Mutating a minibinder against a Pleurocapsa relaxase domain

The starting design is a 63-residue minibinder with three helices, lying mainly against one helix of its target, a relaxase/mobilization nuclease domain-containing protein from an unclassified Pleurocapsa. Every structure and binding outcome here is a prediction, and nothing was measured.

Target sequence: MIGKITTGSCFRGLVDYLLDSNKMPQIVDTNLAGGDRNTMTWELNTCASQRPSTKKPVKHISVGFAPNDGELNSETIEEIAIAIIGELGYDNNQYLVVRHDRVDPKHDRNHEHDHFHILINMINLEGKG

Starting binder: DEEEEEEARERRRRRLKGRRFRNPRVRIFVEFIRSAIRKLRKKGKKLKDEDIERLIIFLLAVL

That target helix mixes acidic residues (Glu75, Glu79, Glu87) with nonpolar ones (Ile82, Ala83, Ile84, Leu88). The binder's first helix sits by target Asp91, the following loop and second helix run along the target helix, and the third reaches the target's N-terminal strand. Each step mutates the parent, the best design so far.

Step 1 is R12A/I52F, and predicted binding is greatly reduced. Alanine cannot make binder Arg12's salt bridge to target Asp91 or its hydrogen bond to the Gly89 backbone, while phenylalanine may crowd target Leu88. The variant has no reliable placement, and either mutation could be responsible.

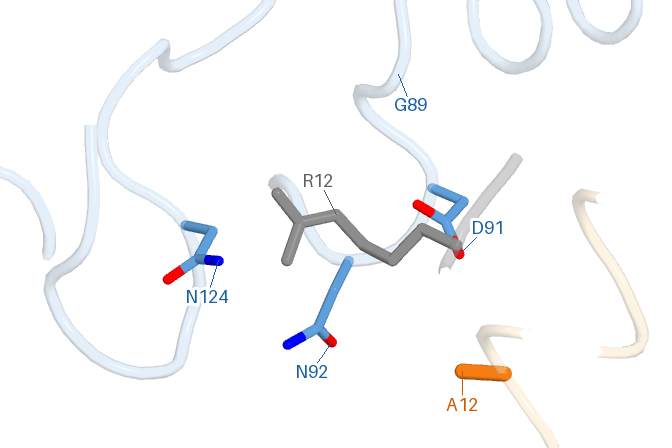
R12A overlaid on the parent's pose near target Gly89 and Asp91, with the old side chain gray, the new one orange and target residues blue. The close-ups each come from a single predicted structure, whose polar contacts are dashed; a bond that most other predictions lack is treated as absent in the text.

Step 2, E5D/R12T/V26N/I56N, also reduces predicted binding sharply, leaving the pose uncertain. It removes binder Arg12 and shortens the acid paired with target Arg51. It also puts polar asparagines where binder Val26 meets target Glu79 and binder Ile56 meets Ile84 and Leu88, probably a poor trade for nonpolar packing.

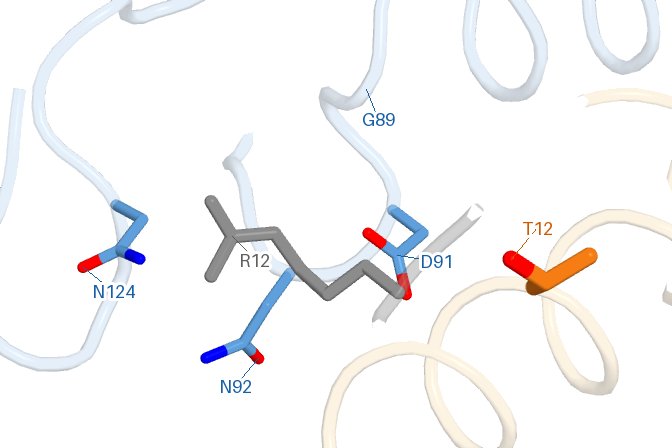
R12T overlaid on the parent's pose beside target Gly89 and Asp91.

With E5I/R34H in step 3, predicted binding is reduced. Binder Glu5's salt bridge to target Arg51 disappears. In the second helix, His34 still touches and hydrogen-bonds to target Glu87, but lacks arginine's salt bridge. Losing either charge pair could account for the decline.

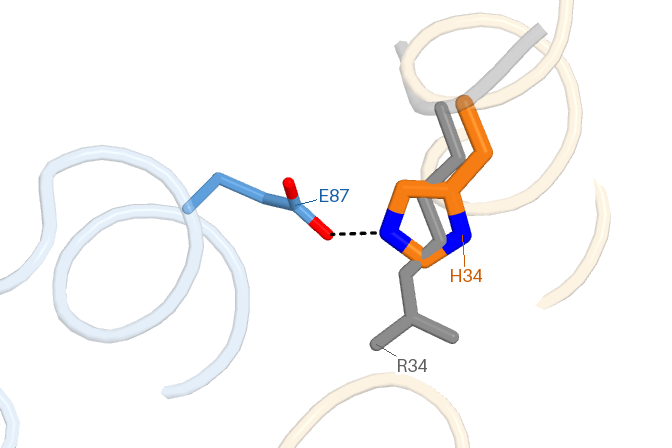
R34H next to target Glu87.

Step 4 tries L16M/V30I, which reduces predicted binding. Binder Met16 keeps leucine's contacts with target Gly86 and Asp91, and Ile30 presses on Ala83 and Glu87, which valine only grazes. However, binder Phe29, Leu60 and Leu63 each lose some packing, so the added bulk may disturb the fit elsewhere.

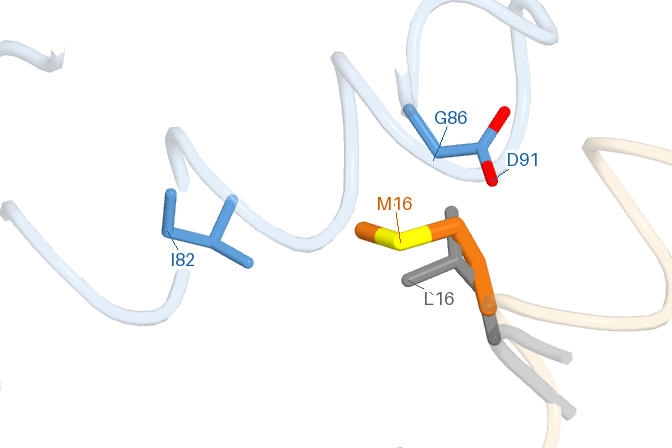
L16M among target Ile82, Gly86 and Asp91.

Predicted binding is much reduced by R12I/L16F/I33V/R34I in step 5, and no dependable complex emerges. Isoleucines cannot replace the arginine salt bridges to target Asp91 and Glu87. That is a plausible cause, although binder positions 16 and 33, which rest against the same acids, change size too.

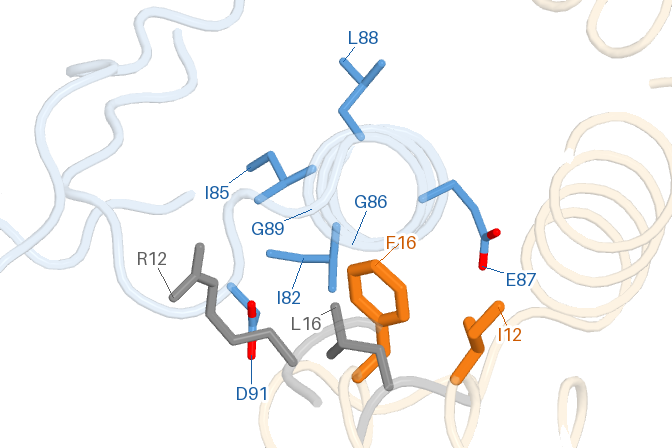
R12I and L16F overlaid on the parent's pose near target Ile82, Gly86 and Asp91.

Step 6 brings R12I/F21H/N23I/L60D and a large reduction in predicted binding, with no clear docking position. Binder Leu60 lies against target Met1 and Ile84, where burying an aspartate should be costly. The binder also gives up Arg12, the nonpolar Phe21 ring over target Ile82 and Ala83, and the Asn23 side chain that bonds to target Thr76.

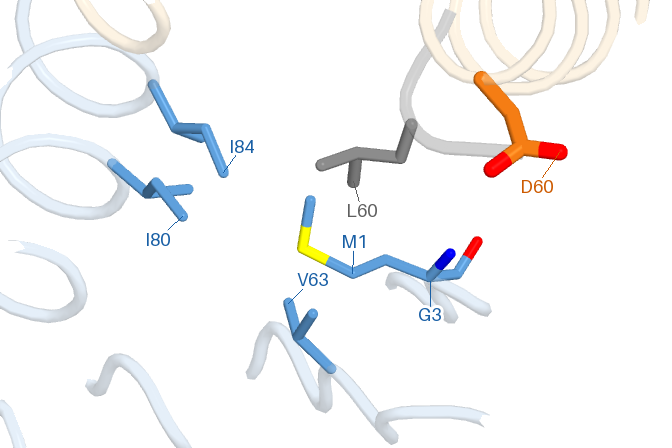
L60D overlaid on the parent's pose among target Met1, Val63 and Ile84.

Step 7 is N23S/D49Q, and predicted binding is improved. In the binder's loop, Ser23 drops the hydrogen bond to target Thr76 but keeps its backbone bond to Glu79. In the third helix, where Asp49 has no lasting partner, the longer, neutral Gln49 hydrogen-bonds to target Tyr90 and the Leu88 backbone. Those bonds may explain the gain, though neither mutation is tested alone. This variant becomes the parent.

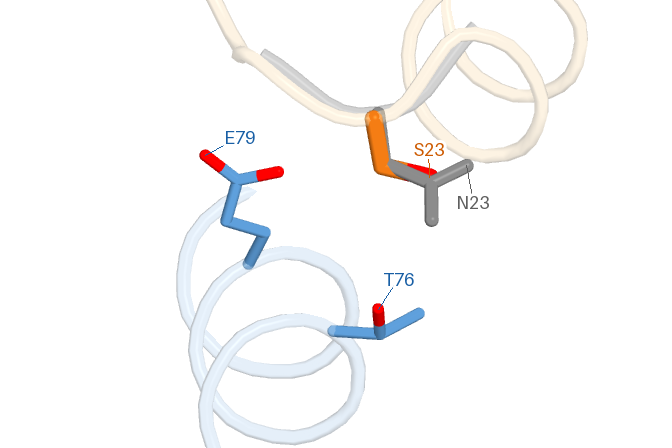
N23S beside target Thr76 and Glu79.

V26K/A61P, in step 8, strongly reduces predicted binding and leaves the placement unresolved. A long, charged lysine may fit poorly where binder Val26 nestles against target Glu79 and Ile80. Proline could distort the end of the third helix, where binder Ala61 shares a backbone hydrogen bond with target Met1.

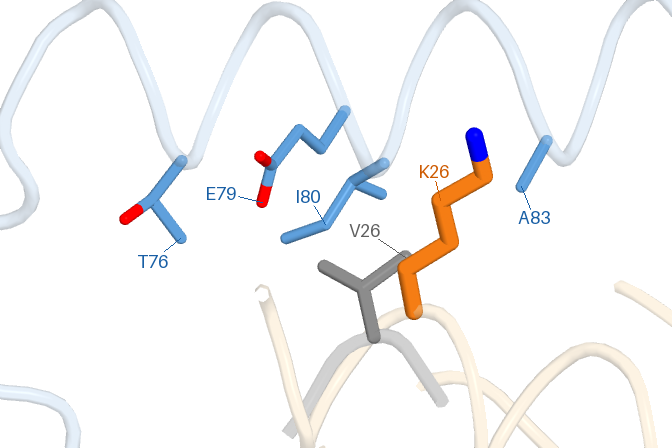
V26K among target Thr76, Glu79, Ile80 and Ala83.

Under R22E/F29Q in step 9, predicted binding is again heavily reduced. With no trustworthy pose, the parent supplies the clues. Binder Arg22 pairs with target Glu75, which would probably repel a glutamate, and binder Phe29 covers target Ala83 and Ile84, a nonpolar patch less suited to glutamine.

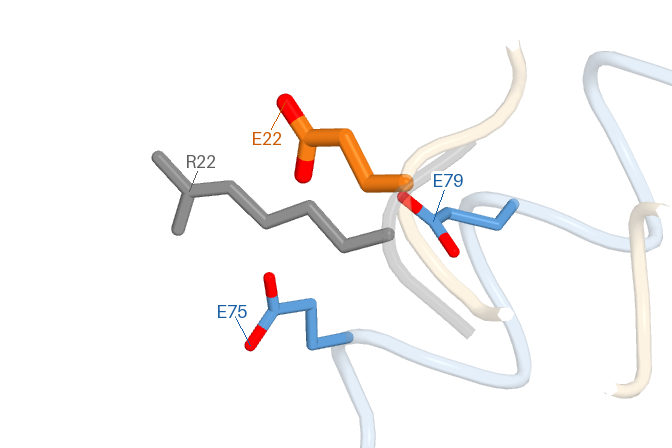
R22E overlaid on the parent's pose by target Glu75 and Glu79.

Step 10, R14A/K17R, leaves predicted binding essentially unchanged. Binder position 14 has no regular partner either way, while Arg17 gains a salt bridge to target Asp91. Other contacts shift, with binder Glu5 releasing target Arg51 and binder Arg12 leaving Gly89, so gains and losses may cancel. The parent stays.

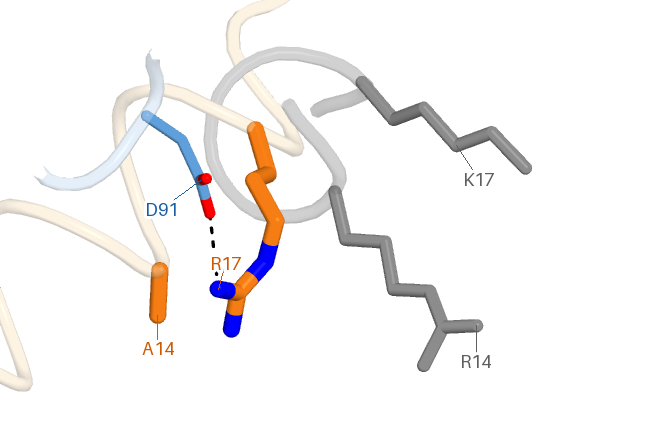
K17R and R14A with target Asp91, the parent overlaid on the variant's pose.

Predicted binding is also about unchanged with E7D/A8E/R22K/I57L in step 11, which is not kept. Binder Lys22 preserves the salt bridge to target Glu75 and the backbone bond to Glu79, and Leu57 covers target Gly3 and Ile5 as isoleucine does. Binder positions 7 and 8 remain outside the interface.

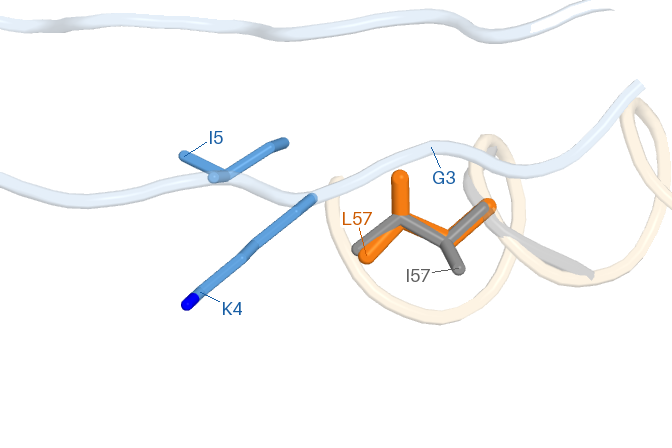
I57L against target Gly3, Lys4 and Ile5.

Step 12 combines L16I/R25L/I56V/I57L and improves predicted binding. Where binder Leu16 rests only on target Gly86, the beta-branched Ile16 reaches Ile82, Ile85, Asp91 and Tyr95, a largely hydrophobic patch. Binder Val56 and Leu57 keep their predecessors' contacts, and Arg19 gains a salt bridge to target Glu78. The new fit seems to outweigh the loss of binder Arg25's bridge to target Asp69, Glu5's to Arg51, and Arg12's hold on Gly89. No single mutation can be credited, and all four pass into the new parent.

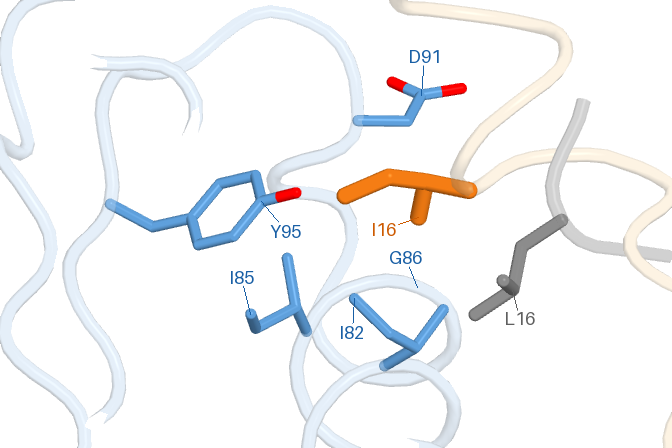
L16I among target Ile82, Ile85, Asp91 and Tyr95, the earlier binder overlaid on the variant's pose.

In step 13, R22P/I37R reduces predicted binding steeply. Binder Pro22 loses both the salt bridge to target Glu75 and the backbone bond to Glu79, as expected of a residue with no charge or amide hydrogen. Binder Arg37, unlike isoleucine, engages target Glu87 through a salt bridge and a hydrogen bond, but these apparently do not compensate.

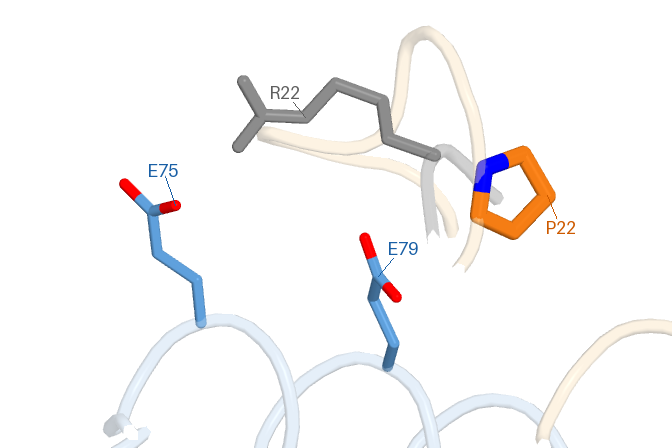
R22P beside target Glu75 and Glu79.

Step 14 makes R13K/I33V, with predicted binding more or less unchanged and the parent retained. Binder Lys13 just brushes target Asp91, and the smaller Val33 still reaches Glu87. Binder Arg22's salt bridge to target Glu75 vanishes at little apparent cost, suggesting that its backbone bond matters more.

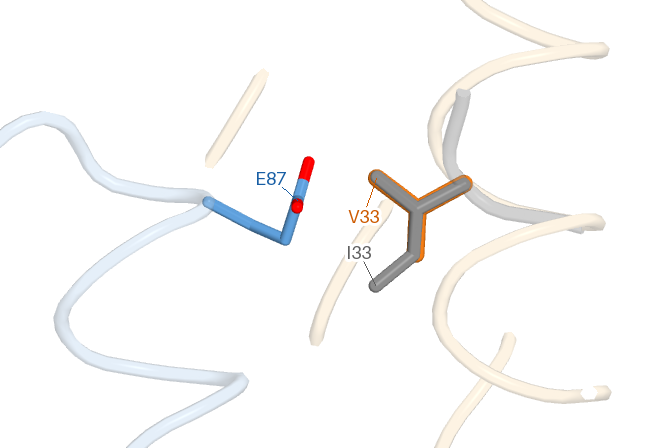
I33V against target Glu87.

With I16L/R22P/I28R/K48S in step 15, predicted binding is reduced. Binder Leu16 keeps target Asp91 but loses Ile82, Ile85 and Tyr95, and Pro22 merely leans on target Glu79. Binder positions 28 and 48 have no stable contacts before or after, making the first two mutations the likelier causes.

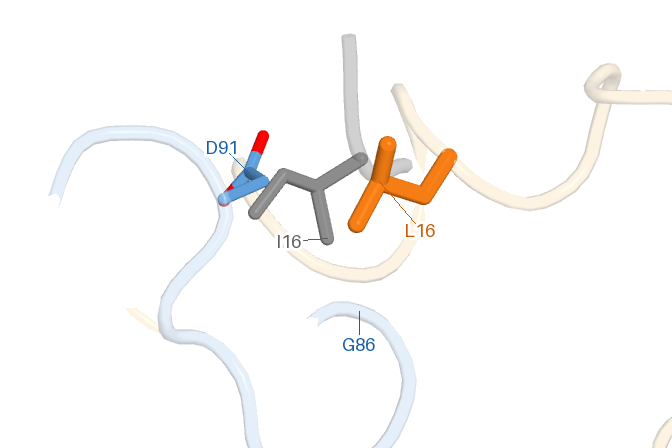
I16L near target Gly86 and Asp91, the parent overlaid on the variant's pose.

F21N/V26A/E53F/V56A, step 16, greatly reduces predicted binding, and the binder finds no convincing seat. Its positions 21, 26 and 56 all shrink, probably thinning the nonpolar cover along the target helix. Phenylalanine also cannot reproduce binder Glu53's salt bridge to target Lys59.

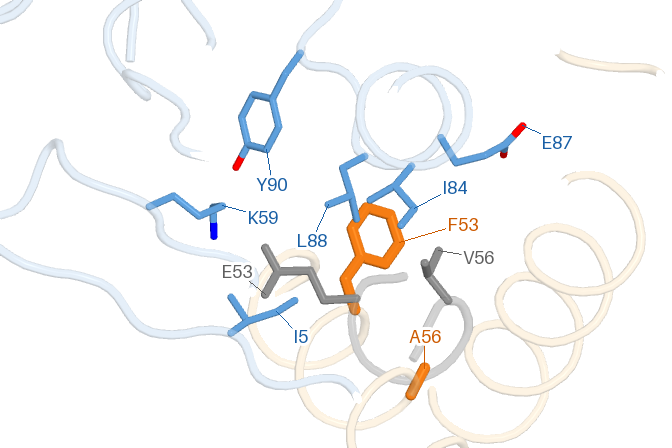
E53F and V56A near target Ile5, Lys59, Ile84 and Leu88.

Step 17 tries F21M/E53P/L57I/A61D, and predicted binding is severely reduced, with the pose in doubt. Binder Pro53 removes the partner of target Lys59 and may bend the third helix. Losing the ring at binder position 21, or adding a charge beside target Met1, could contribute.

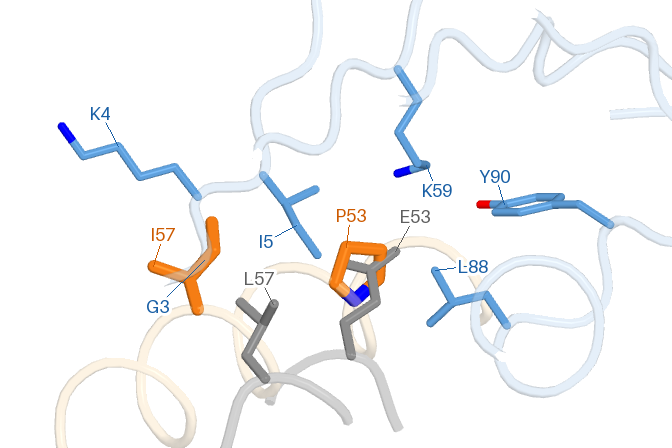
E53P and L57I near target Gly3, Ile5, Lys59 and Leu88.

In step 18, D1N/R22P reduces predicted binding. The binder's first residue stays off the interface, which points toward Pro22: it touches target Glu79 but makes neither of arginine's polar contacts. Nearby, binder Arg19 loses target Glu78 and binder Val26 loses Ile80, as though the loop has shifted.

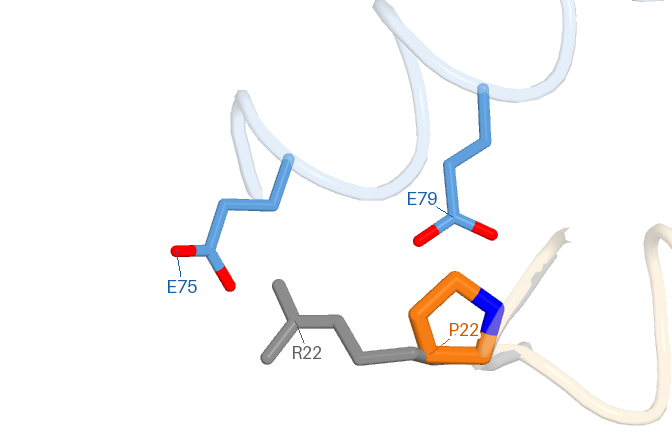
R22P with target Glu75 and Glu79.

Step 19 is R22P/S35E, and predicted binding is reduced here too. Binder position 35 engages nothing consistently as either residue. Pro22 again trades polar bonds for simple contact with target Glu79, and binder Val26 again loses Ile80. The repetition implicates proline, although it is never tried alone.

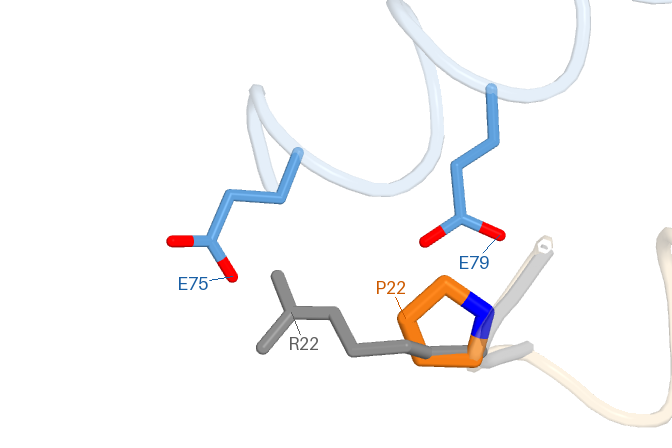
R22P near target Glu75 and Glu79.

The best design is the one from step 12, carrying L16I/N23S/R25L/D49Q/I56V/I57L. Its predicted binding is greatly improved over the start, and its interface is modelled with confidence.

Final binder: DEEEEEEARERRRRRIKGRRFRSPLVRIFVEFIRSAIRKLRKKGKKLKQEDIERLVLFLLAVL

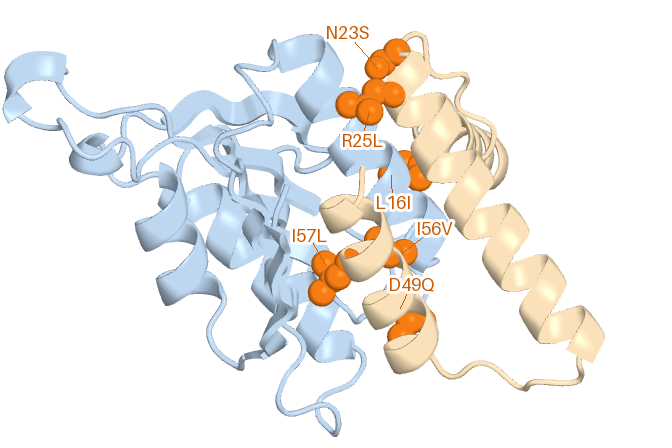
The whole final complex, with the target pale blue, the binder pale orange and side chains that differ from the start as orange spheres.

The predictions favor a binder that covers the target helix with nonpolar side chains: Ile16 against target Ile82, Ile85 and Tyr95, aromatic Phe21 and Phe29 around Ala83, and compact Val26 and Val56 by Ile80 and Leu88. Binder position 57 takes leucine or isoleucine over target Gly3 and Ile5, position 33 takes isoleucine or valine by Glu87, and Leu60 covers Met1 and Val63.

Around that core, they favor complementary polar groups: binder Arg19 and Arg34 facing target Glu78 and Glu87, arginine or lysine at 22 facing Glu75, binder Glu53 facing Lys59, and Gln49 bonding to Leu88 and Tyr90. The binder's backbone at 22 and 23 should stay free to bond to target Glu79.

They disfavor proline at binder position 22 most consistently. Variants with proline in the third helix, an acid at 22, or polar residues in the nonpolar contacts also fare poorly, as does every early variant lacking Arg12, although that residue has no lasting contact in the final complex. Since mutations always arrive in groups, each of these preferences remains an inference.